# Fitting a nanobody to a Colletotrichum protein

The target is a large polyvalent protein associated domain-containing protein from the Colletotrichum gloeosporioides species complex, or possibly one domain of it. The site is mostly helical and mixes charged, polar and hydrophobic side chains.

Target sequence: MMPYTRLQPRIIYHTAGFHVLNTDGDVKRQSRLAVQDLRHLFPNSSVTVETVWHGDTAHTVIDIQGGFIDSDRYATAFEIMKDLFMGYSISTSTTELPILVE

Starting nanobody: QVQLQESGGGLVQPGGSLRLSCAASGFTFSYFYMSWVRQAPGEGREWVSDISGIDGSTFYADSVKGRFTIARDNVKNTLYLLMDSLKSDDTAVYYCARGRLASRGNLSSATHWGQGTQVTVSS

A model of the two together, with the target as the first chain:
């Protein structure tokens, strides 16, 4: 074994969610494109979109569930979301299963 | 950080050939559609060609069909445009652009471009 180990943690998620503030027509159109891209990136996951209300404010929520979402693919998903929803506020949520890479 | 760097442009006579390259880094190249886009002096950007990351499907603007070939090397993370039978109308700065995963991008939504490489076809 090498005397130094720079372990690079690999994080696996069970779920990942992207919350887009607003549900206007542009968000709905971009959500369809996002779901297409995310389903290609995560073929073994369920990708859904729904409207969630917080008081008078609507969020569009795109959820990825199941299929072990590795951190590298999640980073790509986040880039896709930033590109597709440029100019909107996005927040994220995840459920993690950290796995240490040896 | 997404980086795209084009090369291979130059001065060529009508009927000549060039090969453009685009070195990509900072993202998983094989996941994405990649595109060539060009801009002639004083004009807007014109889409030239796309290639899929997943299945290698290719698409061309009518103005370049049969003369240009798009290709990619997912091991070297490099996009290519092979240009044959060049015309003066092909004179432009050529840009490499990153598209989407599931489908081709479009000019108004693309946020990741290279700095471009000049192609000049002079008679």
């Amino acid at each position: 074994m090498m005397p130094y180990t720079r372990l690079q943690p690999r994080i696996i998620y069970h779920t990942a969610g992207f919350h887009v503030l607003n549900t206007d027509g542009d968000v709905k159109r971009q959500s369809r494109l996002a779901v297409q891209d995310l389903r290609h990136l995560f073929p073994n996951s369920s990708v859904t979109v729904e409207t969630v209300w917080h008081g008078d404010t609507a969020h569009t929520v795109i959820d990825i569930q199941g299929g072990f979402i590795d951190s590298d693919r999640y980073a790509t998903a986040f880039e896709i979301m930033k590109d597709l929803f440029m100019g909107y506020s996005i927040s994220t949520s995840t459920t993690e299963l950290p796995i240490l890479v040896e | 950080q997404v980086q795209l760097q084009e090369s291979g442009g130059g001065l060529v006579q009508p009927g000549g050939s060039l090969r453009l390259s685009c070195a990509a880094s900072g993202f998983t190249f094989s996941y994405f559609y990649m595109s060539w886009v060009r801009q002639a002096p004083g004009e807007g950007r014109e889409w030239v060609s796309d290639i899929s990351g997943i299945d290698g499907s290719t698409f061309y603007a009518d103005s370049v069909k049969g003369r240009f070939t798009i290709a990619r090397d997912n091991v070297k993370n490099t996009l290519y445009l092979l240009m044959d039978s060049l015309k003066s109308d092909d004179t432009a700065v050529y840009y490499c652009a990153r598209g989407r995963l599931a489908s081709r991008g479009n000019l108004s939504s693309a946020t990741h471009w290279g700095q471009g490489t000049q192609v000049t076809v002079s008679s």

All structures and binding changes here are computed, and none has been confirmed by measurement. Numbering is sequential along each chain, not by an antibody scheme. Each design mutates the template, meaning the best design so far, in its binding loops (CDR1, CDR2 and CDR3).

## The CDR3 loop and its CDR2 neighbour

Design 1 pairs Ile54Arg in CDR2 with Leu101Asn in CDR3. The starting nanobody cannot be placed reliably on the target, so its contacts are unknown. What is the call: keep, cut or indifferent?

Prediction: Cut; modelled binding worsens. The variant's placement is also uncertain, so contacts cannot explain why.

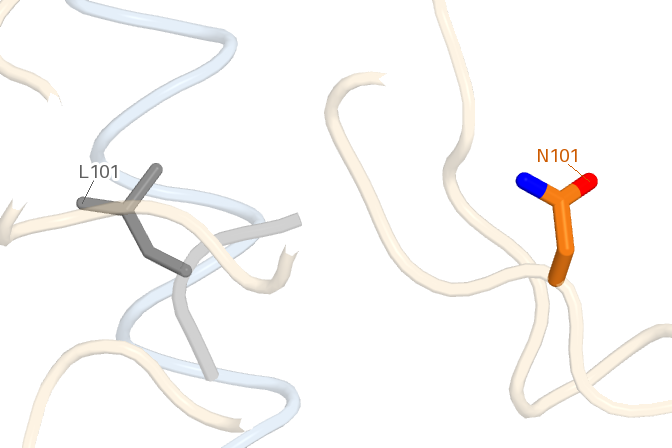
Leu101Asn is overlaid with no target residue nearby; close-ups show old side chains in gray, new ones in orange and target residues in blue. In every panel, a dashed line is a polar contact in that particular model; the text follows the consensus of the predictions, so the two can differ.

Design 2 makes Arg98Asn and Leu101His in CDR3, removing a positive charge and an aliphatic side chain. Would ordering it give a better binder?

Prediction: No, a worse one is expected. No dependable pose emerges, and neither mutation can be blamed alone.

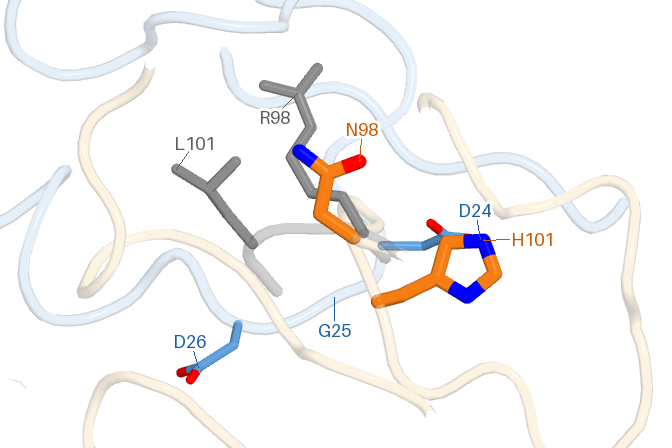
Arg98Asn and Leu101His are overlaid near target Asp24, Gly25 and Asp26.

Design 3 removes a CDR3 charge with Arg100Leu and adds a hydroxyl with Ala102Ser. Is the pair tolerated without loss of affinity?

Prediction: No, computed affinity falls, and the binding geometry stays unresolved.

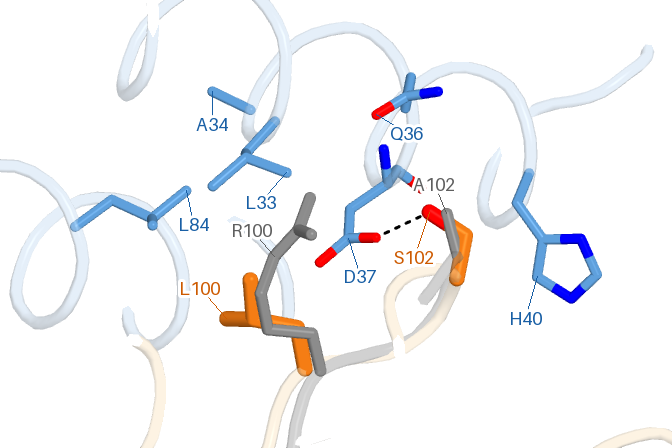
Arg100Leu and Ala102Ser appear with target Leu33, Gln36, Asp37 and His40.

Design 4, Gly99Met, puts a long side chain near the start of CDR3. Does it outperform the template?

Prediction: No, modelled binding is on par, still without a trustworthy pose. The template keeps glycine.

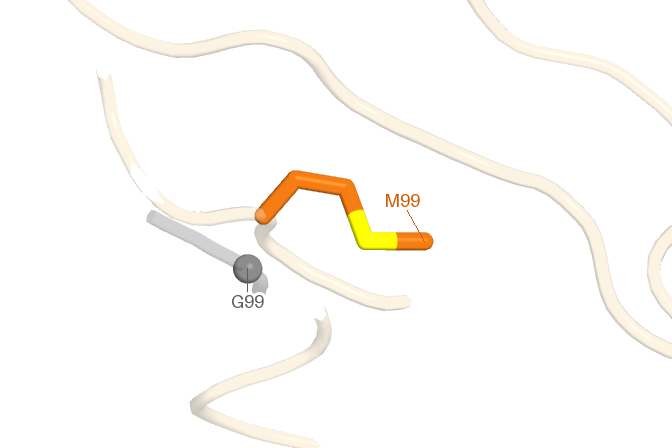
Gly99Met is shown with no target residue close enough to draw.

## Side chains of CDR1 and CDR3

Design 5 adds a methyl group to CDR1 with Gly26Ala. Does it help or hurt?

Prediction: Neither; expected binding is about the same and placement remains uncertain. The mutation is not carried forward.

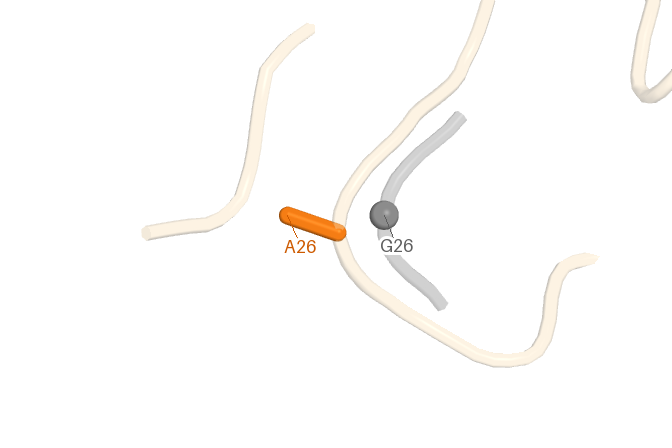
Gly26Ala is shown with no target residue nearby.

Design 6, Arg100Tyr, trades a CDR3 charge for an aromatic ring. Does the nanobody bind more or less avidly?

Prediction: Less avidly, the model suggests. Arginine may offer something that leucine and tyrosine lack, though there is no reliable pose to show it.

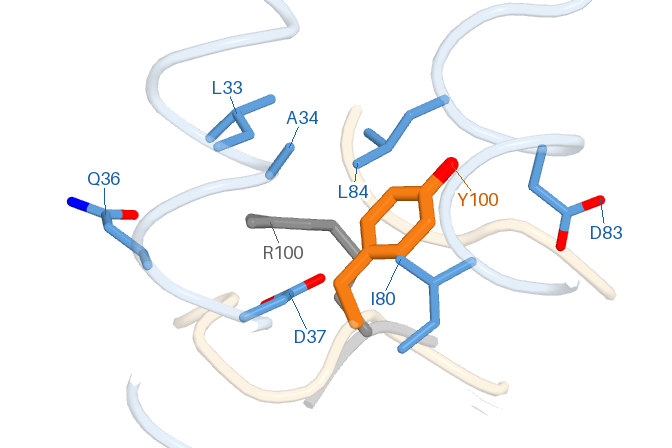
Arg100Tyr appears with target Leu33, Gln36, Asp37, Ile80 and Asp83.

Design 7 combines Arg100Tyr with Ser103Lys, restoring a positive charge farther along CDR3. Keep, cut or indifferent?

Prediction: Cut; computed binding worsens and the pose remains doubtful. Preserving the loop's net charge is apparently not enough.

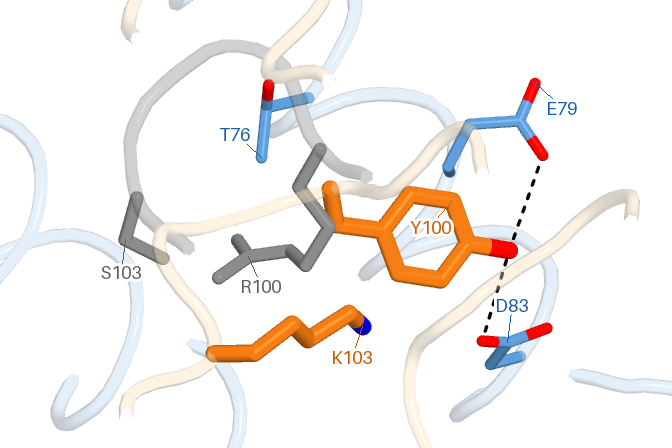
Arg100Tyr and Ser103Lys are overlaid near target Thr76, Glu79 and Asp83.

Design 8, Tyr31His, gives CDR1 a smaller, more polar ring. Would it be a better binder to order?

Prediction: No, it is predicted to be worse. Ring size or the hydroxyl may matter, but neither version is placed well enough to tell.

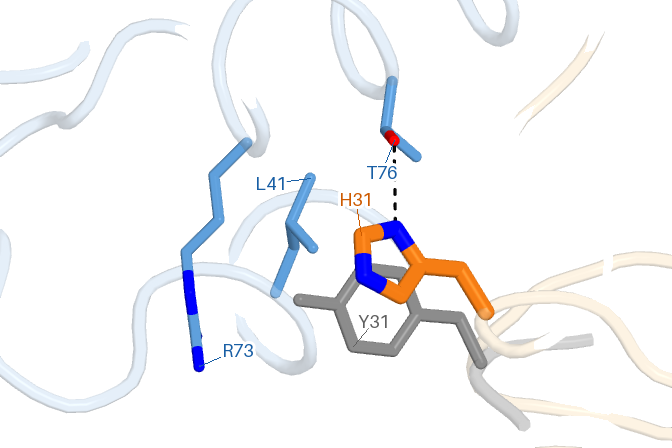
Tyr31His appears with target Leu41, Arg73 and Thr76.

Design 9, Phe32Trp, enlarges the next CDR1 ring, whose contacts are likewise unknown. Is it tolerated without loss of affinity?

Prediction: Yes, and computed affinity improves greatly. The nanobody now has a well-defined pose, with Trp32 lying against target Thr76, Glu79 and Ile80. These residues span about one helical turn, which the broad indole probably covers better than a phenyl ring. This becomes the template.

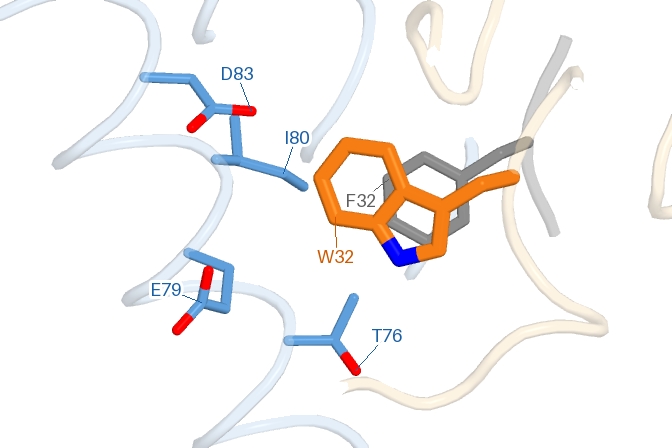
Phe32Trp appears with target Thr76, Glu79, Ile80 and Asp83.

Design 10 makes Ser30Lys in CDR1 and Ser103Met in CDR3. Binder Ser30 has no lasting contact, while Ser103 grazes target Asp37. Does this design outperform the template?

Prediction: No, it underperforms in the model. Lys30 only brushes target Asp72, and Met103 just reaches target Gln36. Binder Tyr31 gains packing against target Arg73, but binder Thr111 leaves target Met86, and binder His112 loses its hydrogen bond to target Asp83. The longer side chains seem to add too little to offset these losses.

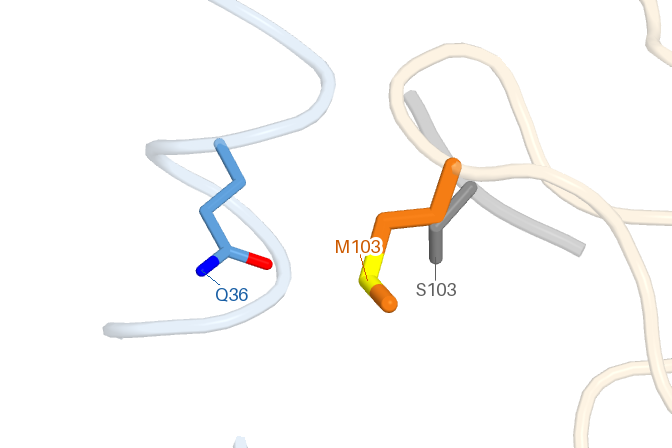
Ser103Met appears with target Gln36.

## Loop positions behind the contact surface

Design 11 tries Gly99Met on the Trp32 template, where this CDR3 glycine makes no consistent target contact. Does it help or hurt?

Prediction: It helps modelled binding and joins the template. Met99 makes no consistent contact either, but binder Thr28 now meets target Asp72 and hydrogen-bonds to target Glu79 through both backbone and side chain. The binder gives up the Arg98 salt bridge to target Glu79, Ile54 packing against target His40, and Thr111 packing against target Met86.

Replacing flexible glycine may reshape CDR3 and settle CDR1 onto the target. The same mutation is neutral in design 4, so its benefit appears to depend on Trp32.

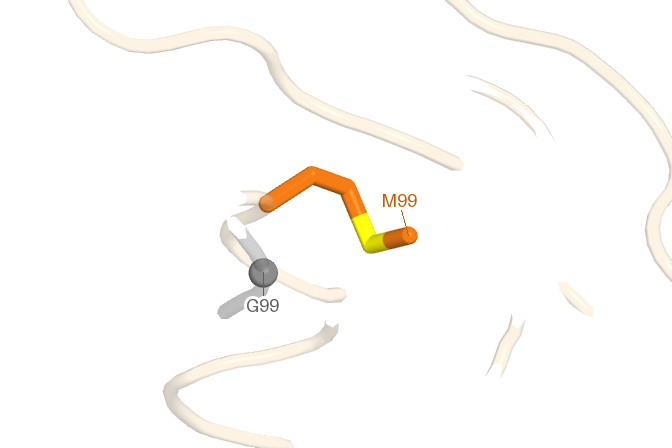
Gly99Met is shown with no target residue within drawing range.

Design 12, Gly56Ser, changes a CDR2 glycine that has no stable hold on the target. Is binding more or less avid?

Prediction: Far less avid, as computed. Ser56 gains no stable contact. Binder Thr28 loses its contacts with target Asp72 and Glu79, while binder Arg98 pairs with Glu79 again. Glycine may permit a turn that serine strains, shifting how the nanobody sits.

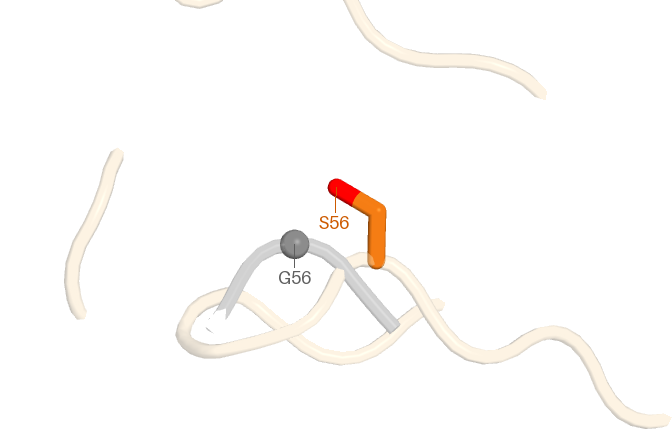
Gly56Ser is shown with no neighbouring target residue.

## In and around the helical face

Design 13 makes Trp32Tyr in CDR1 and Arg100His in CDR3. Trp32 covers target Thr76, Glu79 and Ile80 and hydrogen-bonds to Glu79. Arg100 lies against target Leu33 and Asp37, with a hydrogen bond to the former's backbone and a salt bridge to the latter. Keep, cut or indifferent?

Prediction: Cut; predicted binding worsens sharply and the pose becomes unreliable. Tyrosine, like phenylalanine, may be too small, and histidine is shorter than arginine and mostly uncharged. The two effects cannot be separated here.

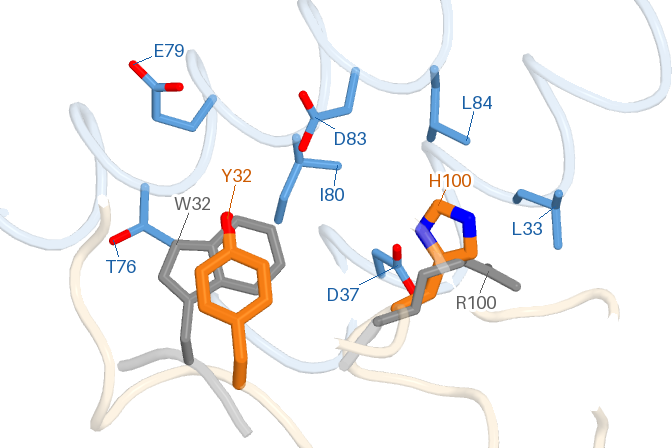
Trp32Tyr and Arg100His appear with target Leu33, Asp37, Thr76, Glu79 and Ile80.

Design 14 makes Tyr33Leu in CDR1 and Gly105Arg in CDR3. Neither original residue touches the target steadily. Would ordering it give a better binder?

Prediction: Yes, a better one is expected, and both mutations enter the template. Neither new side chain makes a steady contact, but binder Thr28 adds packing against target Ala75. Loop shape, or added positive charge facing an acidic site, might contribute, though neither mutation can be credited alone.

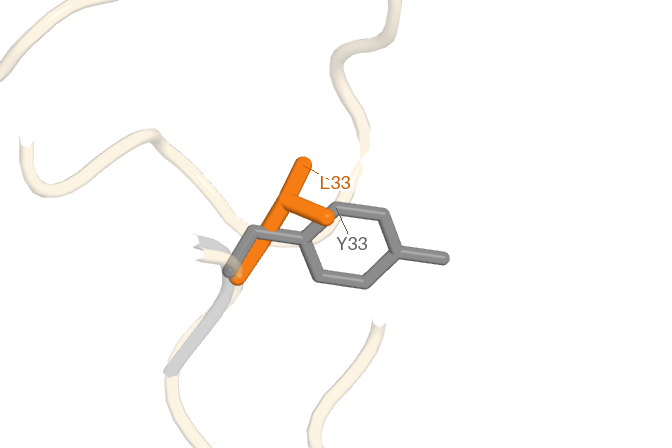
Binder Tyr33Leu is shown with no target residue nearby.

Design 15 makes Ala102Lys and Thr111Phe in CDR3. Ala102 nestles against target Gln36 and His40, and its backbone hydrogen-bonds to target Asp37. Thr111 only skims target Asp83. Is the pair tolerated without loss of affinity?

Prediction: No, computed affinity drops steeply and the nanobody can no longer be placed reliably. Lysine may crowd a space suited to alanine, although the bulky phenylalanine could also be responsible.

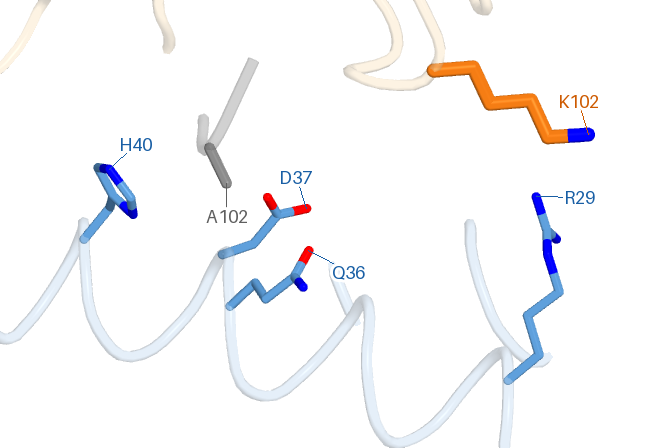
Ala102Lys is laid onto the template's pose near target Arg29, Gln36, Asp37 and His40.

Design 16 is Tyr31Ser in CDR1. The tyrosine rests against target Leu41, Asp72, Arg73 and Thr76 and hydrogen-bonds to target Asp70. Does the variant outperform the template?

Prediction: No, its modelled binding is weaker. Ser31 reaches only target Thr76, through packing and a hydrogen bond, and binder Thr28 loses target Ala75. Since histidine also falls short, this position probably benefits from tyrosine's full ring and outlying hydroxyl.

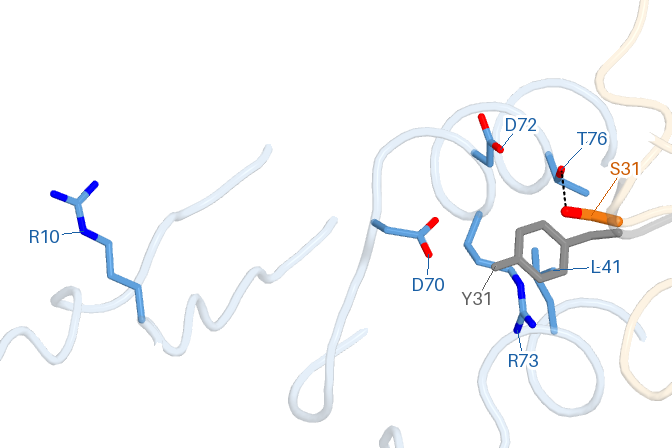
Tyr31Ser appears with target Leu41, Asp70, Asp72, Arg73 and Thr76.

## The whole interface

Design 14 is the best overall, with predicted binding far better than at the start. It carries Phe32Trp, Tyr33Leu, Gly99Met and Gly105Arg.

Final sequence: QVQLQESGGGLVQPGGSLRLSCAASGFTFSYWLMSWVRQAPGEGREWVSDISGIDGSTFYADSVKGRFTIARDNVKNTLYLLMDSLKSDDTAVYYCARMRLASRRNLSSATHWGQGTQVTVSS

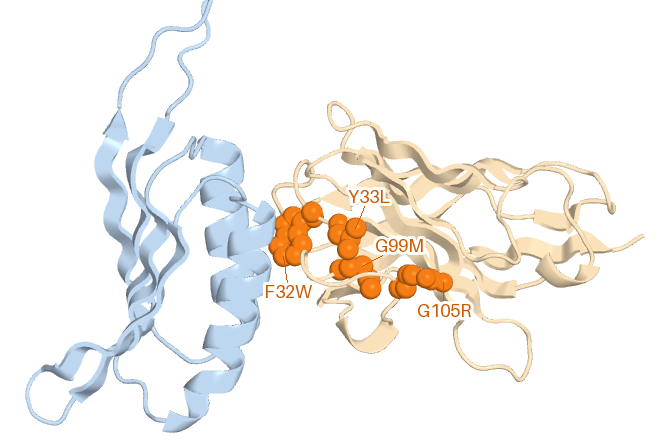
The final complex shows the target in pale blue, the binder in pale orange and the mutated side chains as orange spheres.

In CDR1, the predictions favor large aromatics that can also hydrogen-bond: Trp32 over target Thr76, Glu79 and Ile80, and Tyr31 reaching from target Leu41 to Asp70. Small, polar Thr28 adds hydrogen bonds to target Glu79.

In CDR3, they favor long, positive side chains opposite acids, with Arg98 at target Asp83 and Arg100 at target Asp37. Hydrophobic Leu101 meets target Leu41 and Ile80, compact Ala102 fits beside target Gln36 and His40, and both hydrogen-bond to Asp37 through their backbones.

Behind the contacts, they favor binder Gly56, Met99 alongside Trp32, and the pair Leu33 and Arg105. They argue against shrinking the CDR1 aromatics or replacing Arg100 or Gly56. More tentatively, since the evidence comes from paired mutations, they disfavor polar residues at binder position 101 and bulk at 102.